Biochemist: A methionine sits on a helix of our target, Cystatin-A from Xenopus laevis, with acidic residues on either side and a sheet nearby. A helical minibinder of 79 residues is designed against that site.

Target sequence: MSEWSETEPATPDIQDMIDELKPELERLSGTSFDHLHAVSYRMKHGSDAHTYLIKAHAPPNEFIHISLSLHGSHREVAPPQTGKTEDDPLEPY

Starting binder: GPEELVDEAIEELRRQPSYREFVRSYEEEGPDNPKIRIQYWLLVRFLRRHRPDLSDEEIERIAEREIRRLLEELRREQQ

Predicted starting complex, target first:
Amino acid sequence: MSEWSETEPATPDIQDMIDELKPELERLSGTSFDHLHAVSYRMKHGSDAHTYLIKAHAPPNEFIHISLSLHGSHREVAPPQTGKTEDDPLEPY
Amino acid sequence: GPEELVDEAIEELRRQPSYREFVRSYEEEGPDNPKIRIQYWLLVRFLRRHRPDLSDEEIERIAEREIRRLLEELRREQQ
Repeated sequence: MSEWSETEPATPDIQDMIDELKPELERLSGTSFDHLHAVSYRMKHGSDAHTYLIKAHAPPNEFIHISLSLHGSHREVAPPQTGKTEDDPLEPY
Repeated sequence: GPEELVDEAIEELRRQPSYREFVRSYEEEGPDNPKIRIQYWLLVRFLRRHRPDLSDEEIERIAEREIRRLLEELRREQQ
């Protein structure tokens, strides 16, 4: 898969990923989140890395977009895009 | 012993909804599927919690071994 997938509903493994990332996402954004709920995602499969764009709901009314790349046991996460709405599309950044 | 703590981490992993998603993805897309990388990363995180005494290199070696064991188990169950 050399292109970004369509947006798909989040699955439990996506939820587990963002739960593990939550402290770093808070550090990168300067924001404290009580809860992050995975809503949807897109992925791009490369030969060395798999990249995910994830929409998460931060109650009560905020959505954030997360960009995560996995390289074996390593991961790189970009500062999340905050202040999103439910309808904002997942776009690479 | 040390291996018993690894076994406990693996049993905890098997109980997670993320593991059920991994199994489902394997059944639908086979062993060359990107969810294997998610499961590996989650296993590394579980092992770090159960074995904070081990180095990153040791954790990664164990995680690679255990992922191969899980994949082999799934392969046999489909045959």

Structural biologist: That is the target's Met17, flanked by Asp13, Asp16 and Glu20. The structures and binding effects here are all computed, so they may be mistaken. Each mutant is compared with the baseline, the best binder so far.

Biochemist: What does changing the binder's glutamate 21 to valine do, in its second helix?

Structural biologist: The predicted effect is negative. Glu21 lies against the target's Thr11 and near Asp13, a like charge. Removing that repulsion sounds helpful, but valine is a poor helix former, which may cost more. The mutant cannot be placed reliably on the target.

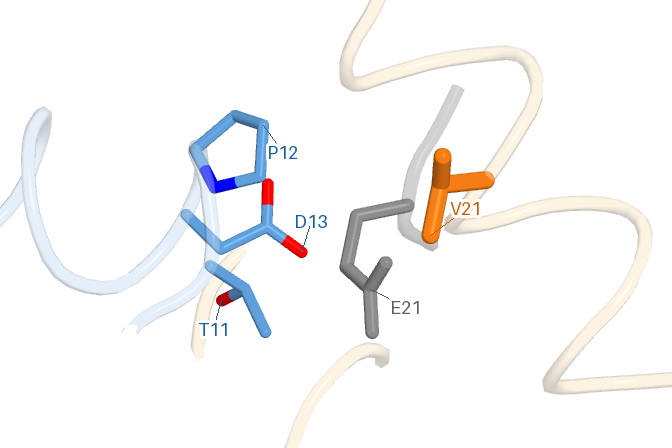
Glutamate 21 to valine near the target's Thr11, Pro12 and Asp13, with the old side chain gray, the new one orange and target residues blue. Dashes in these pictures mark polar contacts in a single prediction; the text follows the consensus of the predictions, so the two can differ.

Biochemist: And glutamine 16 to lysine, in a loop, with histidine 50 to lysine, in the third helix?

Structural biologist: That scores below the baseline. Gln16 only grazes the target's Asp16, and the binder's His50 has no lasting target contact. The mutant's binding geometry is uncertain, so I cannot blame either change.

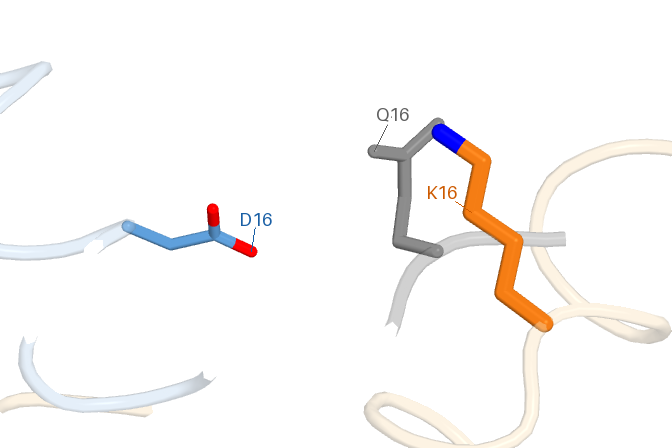
Glutamine 16 to lysine, overlaid on the earlier pose, beside the target's Asp16.

Biochemist: How about isoleucine 38 to tyrosine, in the third helix?

Structural biologist: It has a negative predicted effect. Ile38 nestles against the target's Asp13, Met17 and Tyr52. With tyrosine, no dependable arrangement emerges, perhaps because the ring is too bulky there.

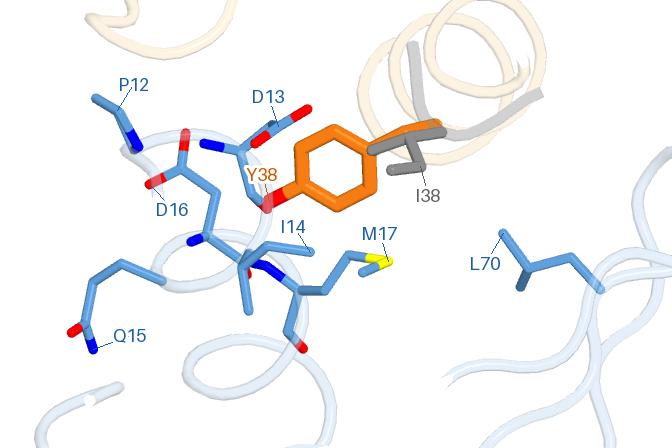
Isoleucine 38 to tyrosine, overlaid on the earlier pose, near the target's Asp13, Met17 and Leu70.

Biochemist: What about isoleucine 38 to methionine?

Structural biologist: This also falls below the baseline, with no trustworthy placement. Methionine is hydrophobic but long and flexible, so I infer that isoleucine's compact, branched shape matters against the target's Met17.

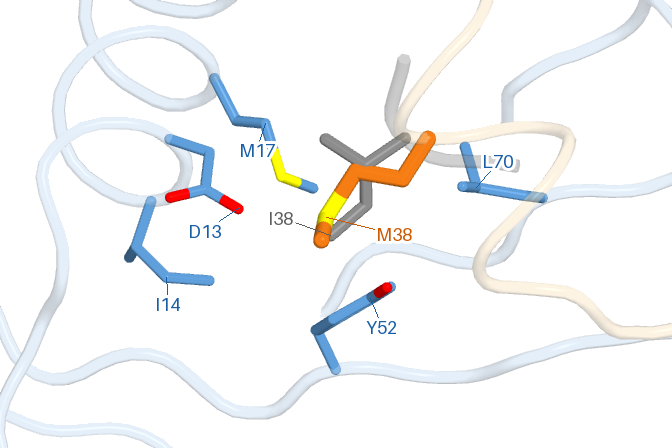
Isoleucine 38 to methionine among the target's Asp13, Met17, Tyr52 and Leu70.

Biochemist: What happens with serine 18 to proline, in the second helix?

Structural biologist: The predicted effect is negative. Ser18 touches the target's Asp13 and Asp16 and hydrogen-bonds to the latter. Proline has neither a hydroxyl nor a backbone NH to donate, which may be why the docking becomes uncertain.

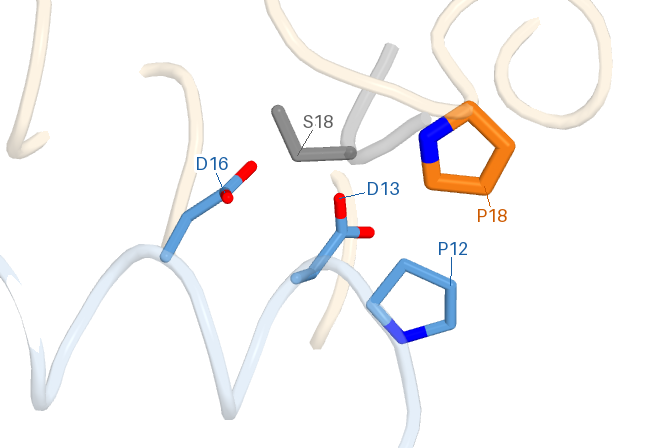
Serine 18 to proline beside the target's Pro12, Asp13 and Asp16.

Biochemist: Take lysine 35 to phenylalanine, in the third helix, with glutamate 60 to aspartate, in the fourth.

Structural biologist: The pair scores below the baseline. Lys35 forms a salt bridge with the target's Asp13, and Glu60 hydrogen-bonds to its Ser73. Phenylalanine has no charge and aspartate has less reach. Either could matter, but the modelled complex is too uncertain to tell.

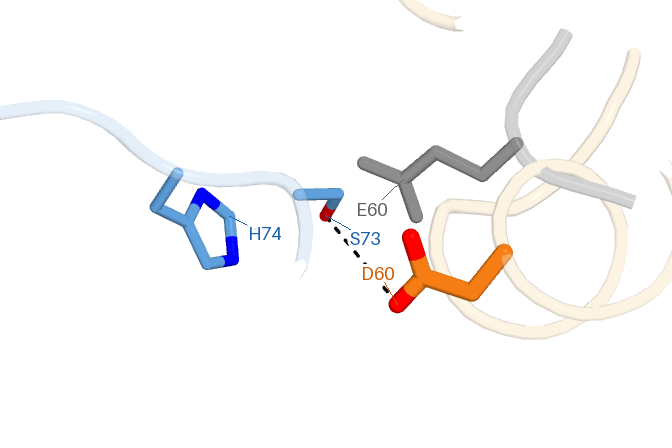
Glutamate 60 to aspartate near the target's Ser73 and His74.

Biochemist: Suppose glutamine 16 to lysine comes with tryptophan 41 to phenylalanine, in the third helix.

Structural biologist: The predicted effect is strongly positive, and this becomes the baseline. Phe41 keeps tryptophan's contacts with the target's Met17, Glu20, Leu21, Leu70 and Arg75. Lys16 now rests against the target's Asp16, and the binder's Phe46 reaches Glu20. A smaller ring may seat better, and lysine suits an acidic surface, but neither change is tested alone.

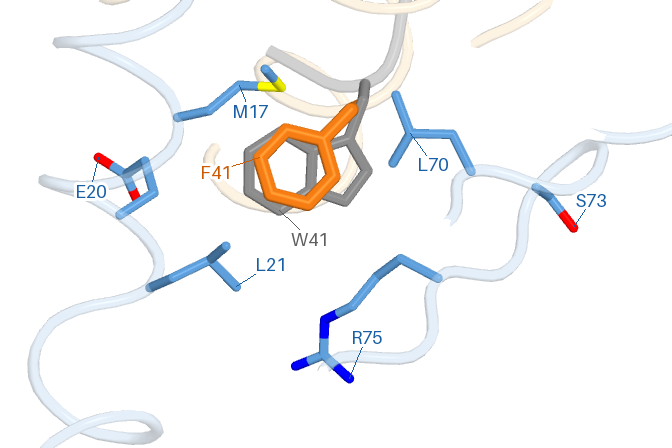
Tryptophan 41 to phenylalanine among the target's Met17, Glu20, Leu21, Leu70 and Arg75.

Biochemist: And phenylalanine 46 to isoleucine, further along that helix?

Structural biologist: It scores far above the baseline and replaces it. Ile46 only brushes the target's Glu20, where the ring lay against it. Meanwhile the binder's Lys16 gains a salt bridge to Glu20 and Leu42 meets the target's Met17, though Arg37 loses a hydrogen bond to the target's His50. Removing the ring plausibly lets a better partner reach the carboxylate.

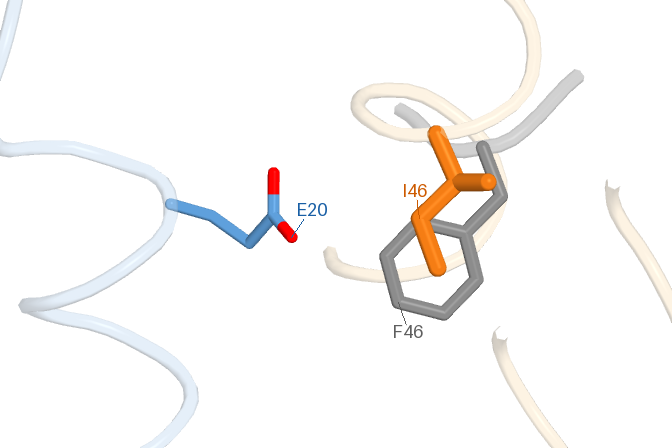
Phenylalanine 46 to isoleucine beside the target's Glu20.

Biochemist: What about aspartate 7 to arginine, in the first helix, with tyrosine 40 to leucine, valine 44 to alanine and arginine 48 to glutamate, in the third?

Structural biologist: The predicted effect is positive, and all four are carried forward. Positions 7 and 44 stay off the target, and Leu40 touches its Ser73 as tyrosine did. Glu48 skims the target's Arg75, perhaps a better charge match than arginine. The binder's Phe41 adds a contact with Leu68 and Glu60 a hydrogen bond to His74, while Arg45 loses a salt bridge to the target's Glu24. No single change can claim the gain.

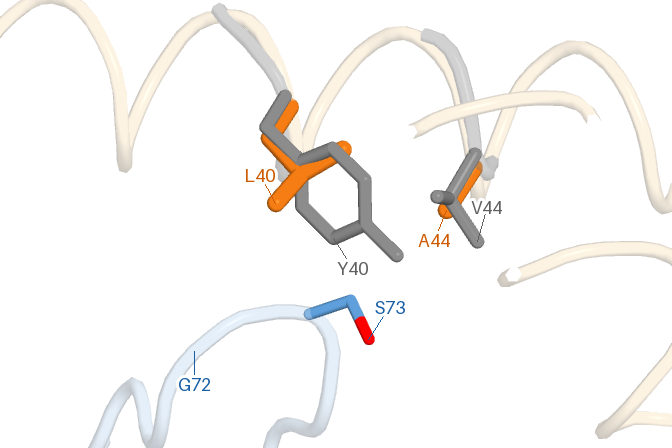
Tyrosine 40 to leucine and valine 44 to alanine near the target's Gly72 and Ser73.

Biochemist: How do glutamate 12 to methionine, proline 17 to glycine, arginine 49 to lysine and glutamate 64 to tyrosine fare together?

Structural biologist: Far below the baseline, with no reliable placement. Arg49 forms a salt bridge with the target's Glu20, and the shorter lysine may hold it less well. The other three have little direct contact, though glycine could loosen the second helix. The causes cannot be separated.

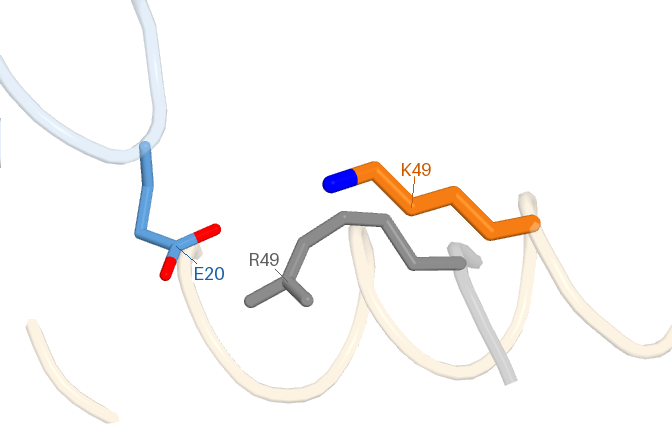
Arginine 49 to lysine, overlaid on the earlier pose, beside the target's Glu20.

Biochemist: Consider glutamate 21 to leucine, lysine 35 to tyrosine, arginine 37 to leucine and glutamate 48 to tyrosine.

Structural biologist: The predicted effect is strongly negative. The binder's Leu21 settles against the target's Pro12, but Tyr35 gives up the salt bridge to Asp13. Leu37 still touches the target's His50 but loses arginine's hydrogen bond to the Leu70 backbone, and Tyr48 makes no lasting contact. Together, the lost polar links probably outweigh the added hydrophobic contact.

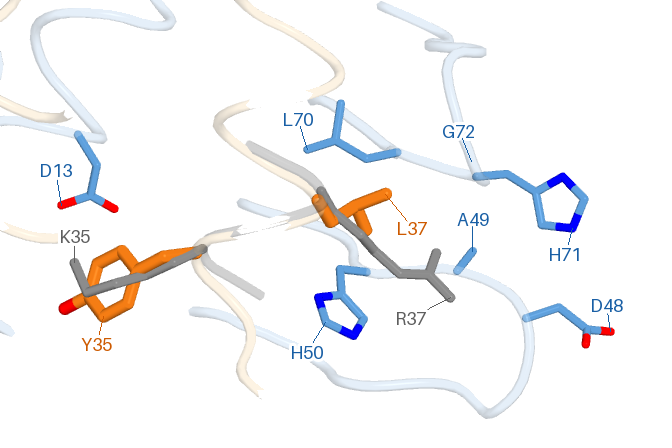
Arginine 37 to leucine and lysine 35 to tyrosine near the target's Asp13, His50 and Leu70.

Biochemist: And proline 17 to glutamate, in the second helix?

Structural biologist: The predicted effect is about neutral, so the baseline stays. Pro17 lightly touches the target's Pro12 and Asp16. Glu17 sits more closely against Pro12, as does the binder's Glu21, but extra contact at this edge seems to add little.

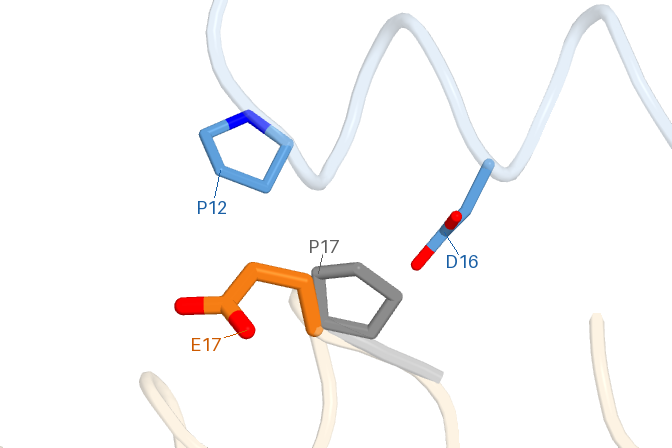
Proline 17 to glutamate beside the target's Pro12 and Asp16.

Biochemist: What does glutamate 48 to aspartate do?

Structural biologist: It scores roughly level with the baseline and is not kept. The shorter side chain loses the faint contact with the target's Arg75, suggesting that this contact contributes little.

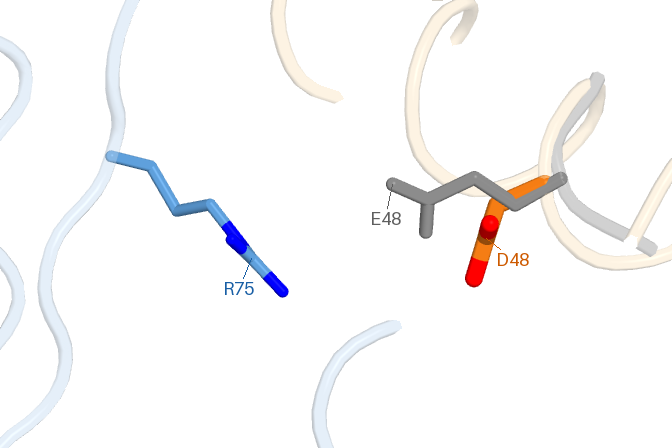
Glutamate 48 to aspartate near the target's Arg75.

Biochemist: How about aspartate 32 to asparagine, leucine 42 to aspartate, arginine 49 to tyrosine and glutamate 64 to tyrosine?

Structural biologist: The predicted effect is heavily negative. Leu42 lies across the target's Asp16, Met17 and Glu20, so aspartate would put a negative charge between two others. Tyr49 also cannot keep the salt bridge to Glu20. Both are likelier culprits than the peripheral changes at 32 and 64, but the mutant has no clear binding mode to check.

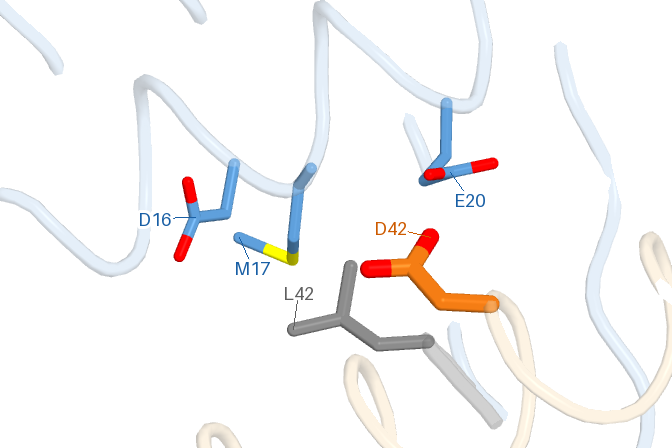
Leucine 42 to aspartate, overlaid on the earlier pose, near the target's Asp16, Met17 and Glu20.

Biochemist: What about aspartate 32 to histidine, in a loop, with isoleucine 38 to tryptophan?

Structural biologist: That scores far below the baseline. His32 loses a glancing contact with the target's His50. Trp38 reaches beyond Asp13 and Met17 to Tyr52 and Leu70, yet the binder's Arg37 loses its hydrogen bond to Leu70, and Phe41 its contact with Leu68. The large ring may displace its neighbors, consistent with the other replacements of Ile38, though it is not isolated here.

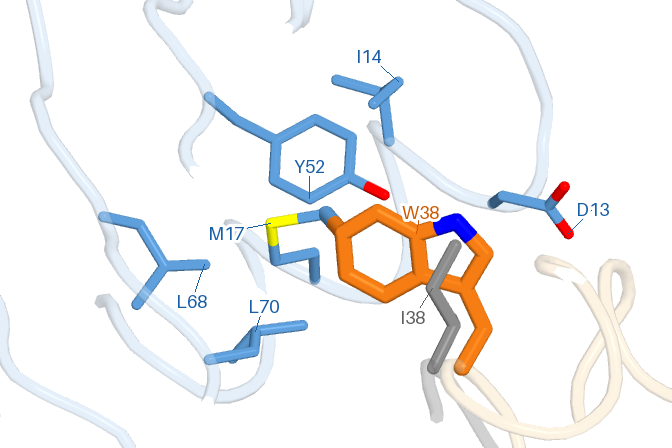
Isoleucine 38 to tryptophan among the target's Asp13, Met17, Tyr52, Leu68 and Leu70.

Biochemist: And leucine 42 to tryptophan by itself?

Structural biologist: Its predicted effect is sharply negative, and the binder's position becomes uncertain. Leucine fits against the target's Asp16, Met17 and Glu20, where there is probably no room for a double ring.

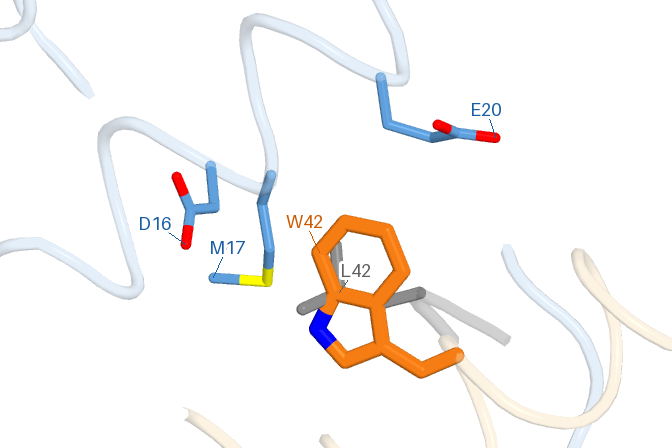
Leucine 42 to tryptophan beside the target's Asp16, Met17 and Glu20.

Biochemist: What happens with lysine 16 to valine plus arginine 49 to isoleucine?

Structural biologist: The mutant lands far below the baseline, with no dependable docking. Both original residues form salt bridges with the target's Glu20, and neither replacement can. That suggests Glu20 needs a positive partner, without showing which matters more.

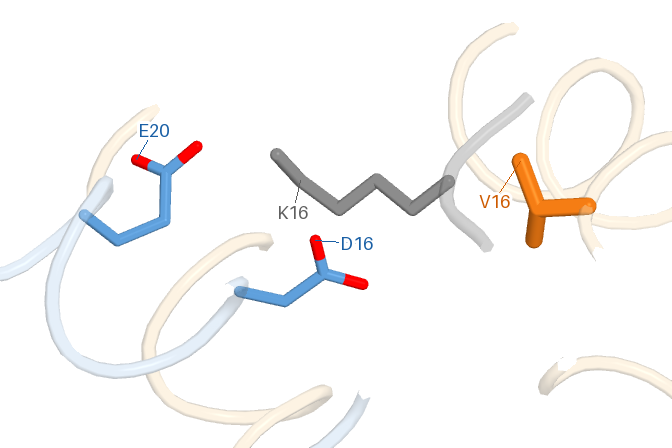
Lysine 16 to valine, overlaid on the earlier pose, near the target's Asp16 and Glu20.

Biochemist: And serine 18 to proline, aspartate 32 to glutamate, isoleucine 38 to aspartate and glutamate 60 to arginine?

Structural biologist: The predicted effect is strongly negative, and the complex is poorly defined. Proline cannot make Ser18's side-chain and backbone hydrogen bonds to the target's Asp16. Asp38 would bring a negative charge against Asp13 and Met17, and Arg60 replaces the partner of the target's His74. Position 32 is marginal. Several losses may add up.

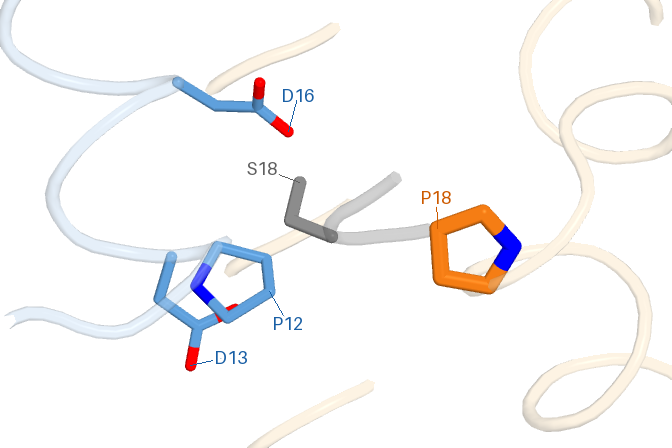
Serine 18 to proline, overlaid on the earlier pose, near the target's Pro12, Asp13 and Asp16.

Biochemist: Which design comes out best overall?

Structural biologist: The one carrying Arg7, Lys16, Leu40, Phe41, Ala44, Ile46 and Glu48. It scores far above the start, and its interface is predicted with confidence.

Final binder: GPEELVREAIEELRRKPSYREFVRSYEEEGPDNPKIRIQLFLLARILERHRPDLSDEEIERIAEREIRRLLEELRREQQ

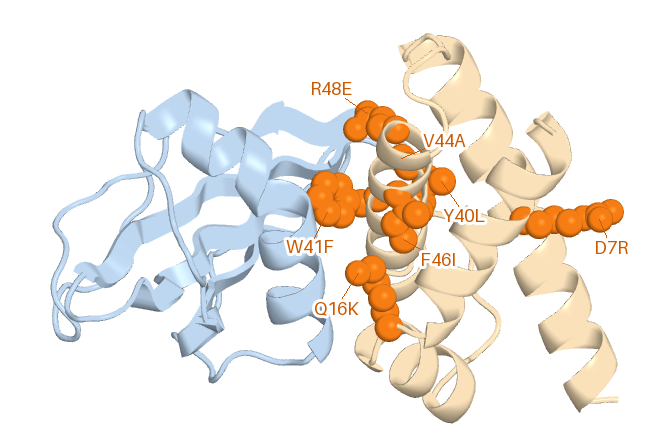
The final complex, with the target pale blue, the binder pale orange and side chains that differ from the start as orange spheres.

Biochemist: So what does this target want from a binder?

Structural biologist: The predictions favor a hydrophobic center of moderate size around the target's Met17: branched Ile38 and Leu42, with Phe41 also reaching Leu21, Leu68 and Leu70. They favor positive partners for the surrounding acids, Lys35 for Asp13, and Lys16 and Arg49 for Glu20, with isoleucine rather than a ring at the binder's position 46. Ser18 supplies hydrogen bonds to the target's Asp16, Arg37 to its Leu70 backbone and Glu60 to its His74, though most of these polar roles are inferred from combined changes.

The binder's positions 17 and 48 tolerate some variation. The predictions argue against bulky rings or acids at 38 and 42, methionine at 38, proline at 18, valine at 21, and trading salt bridges for hydrophobic side chains.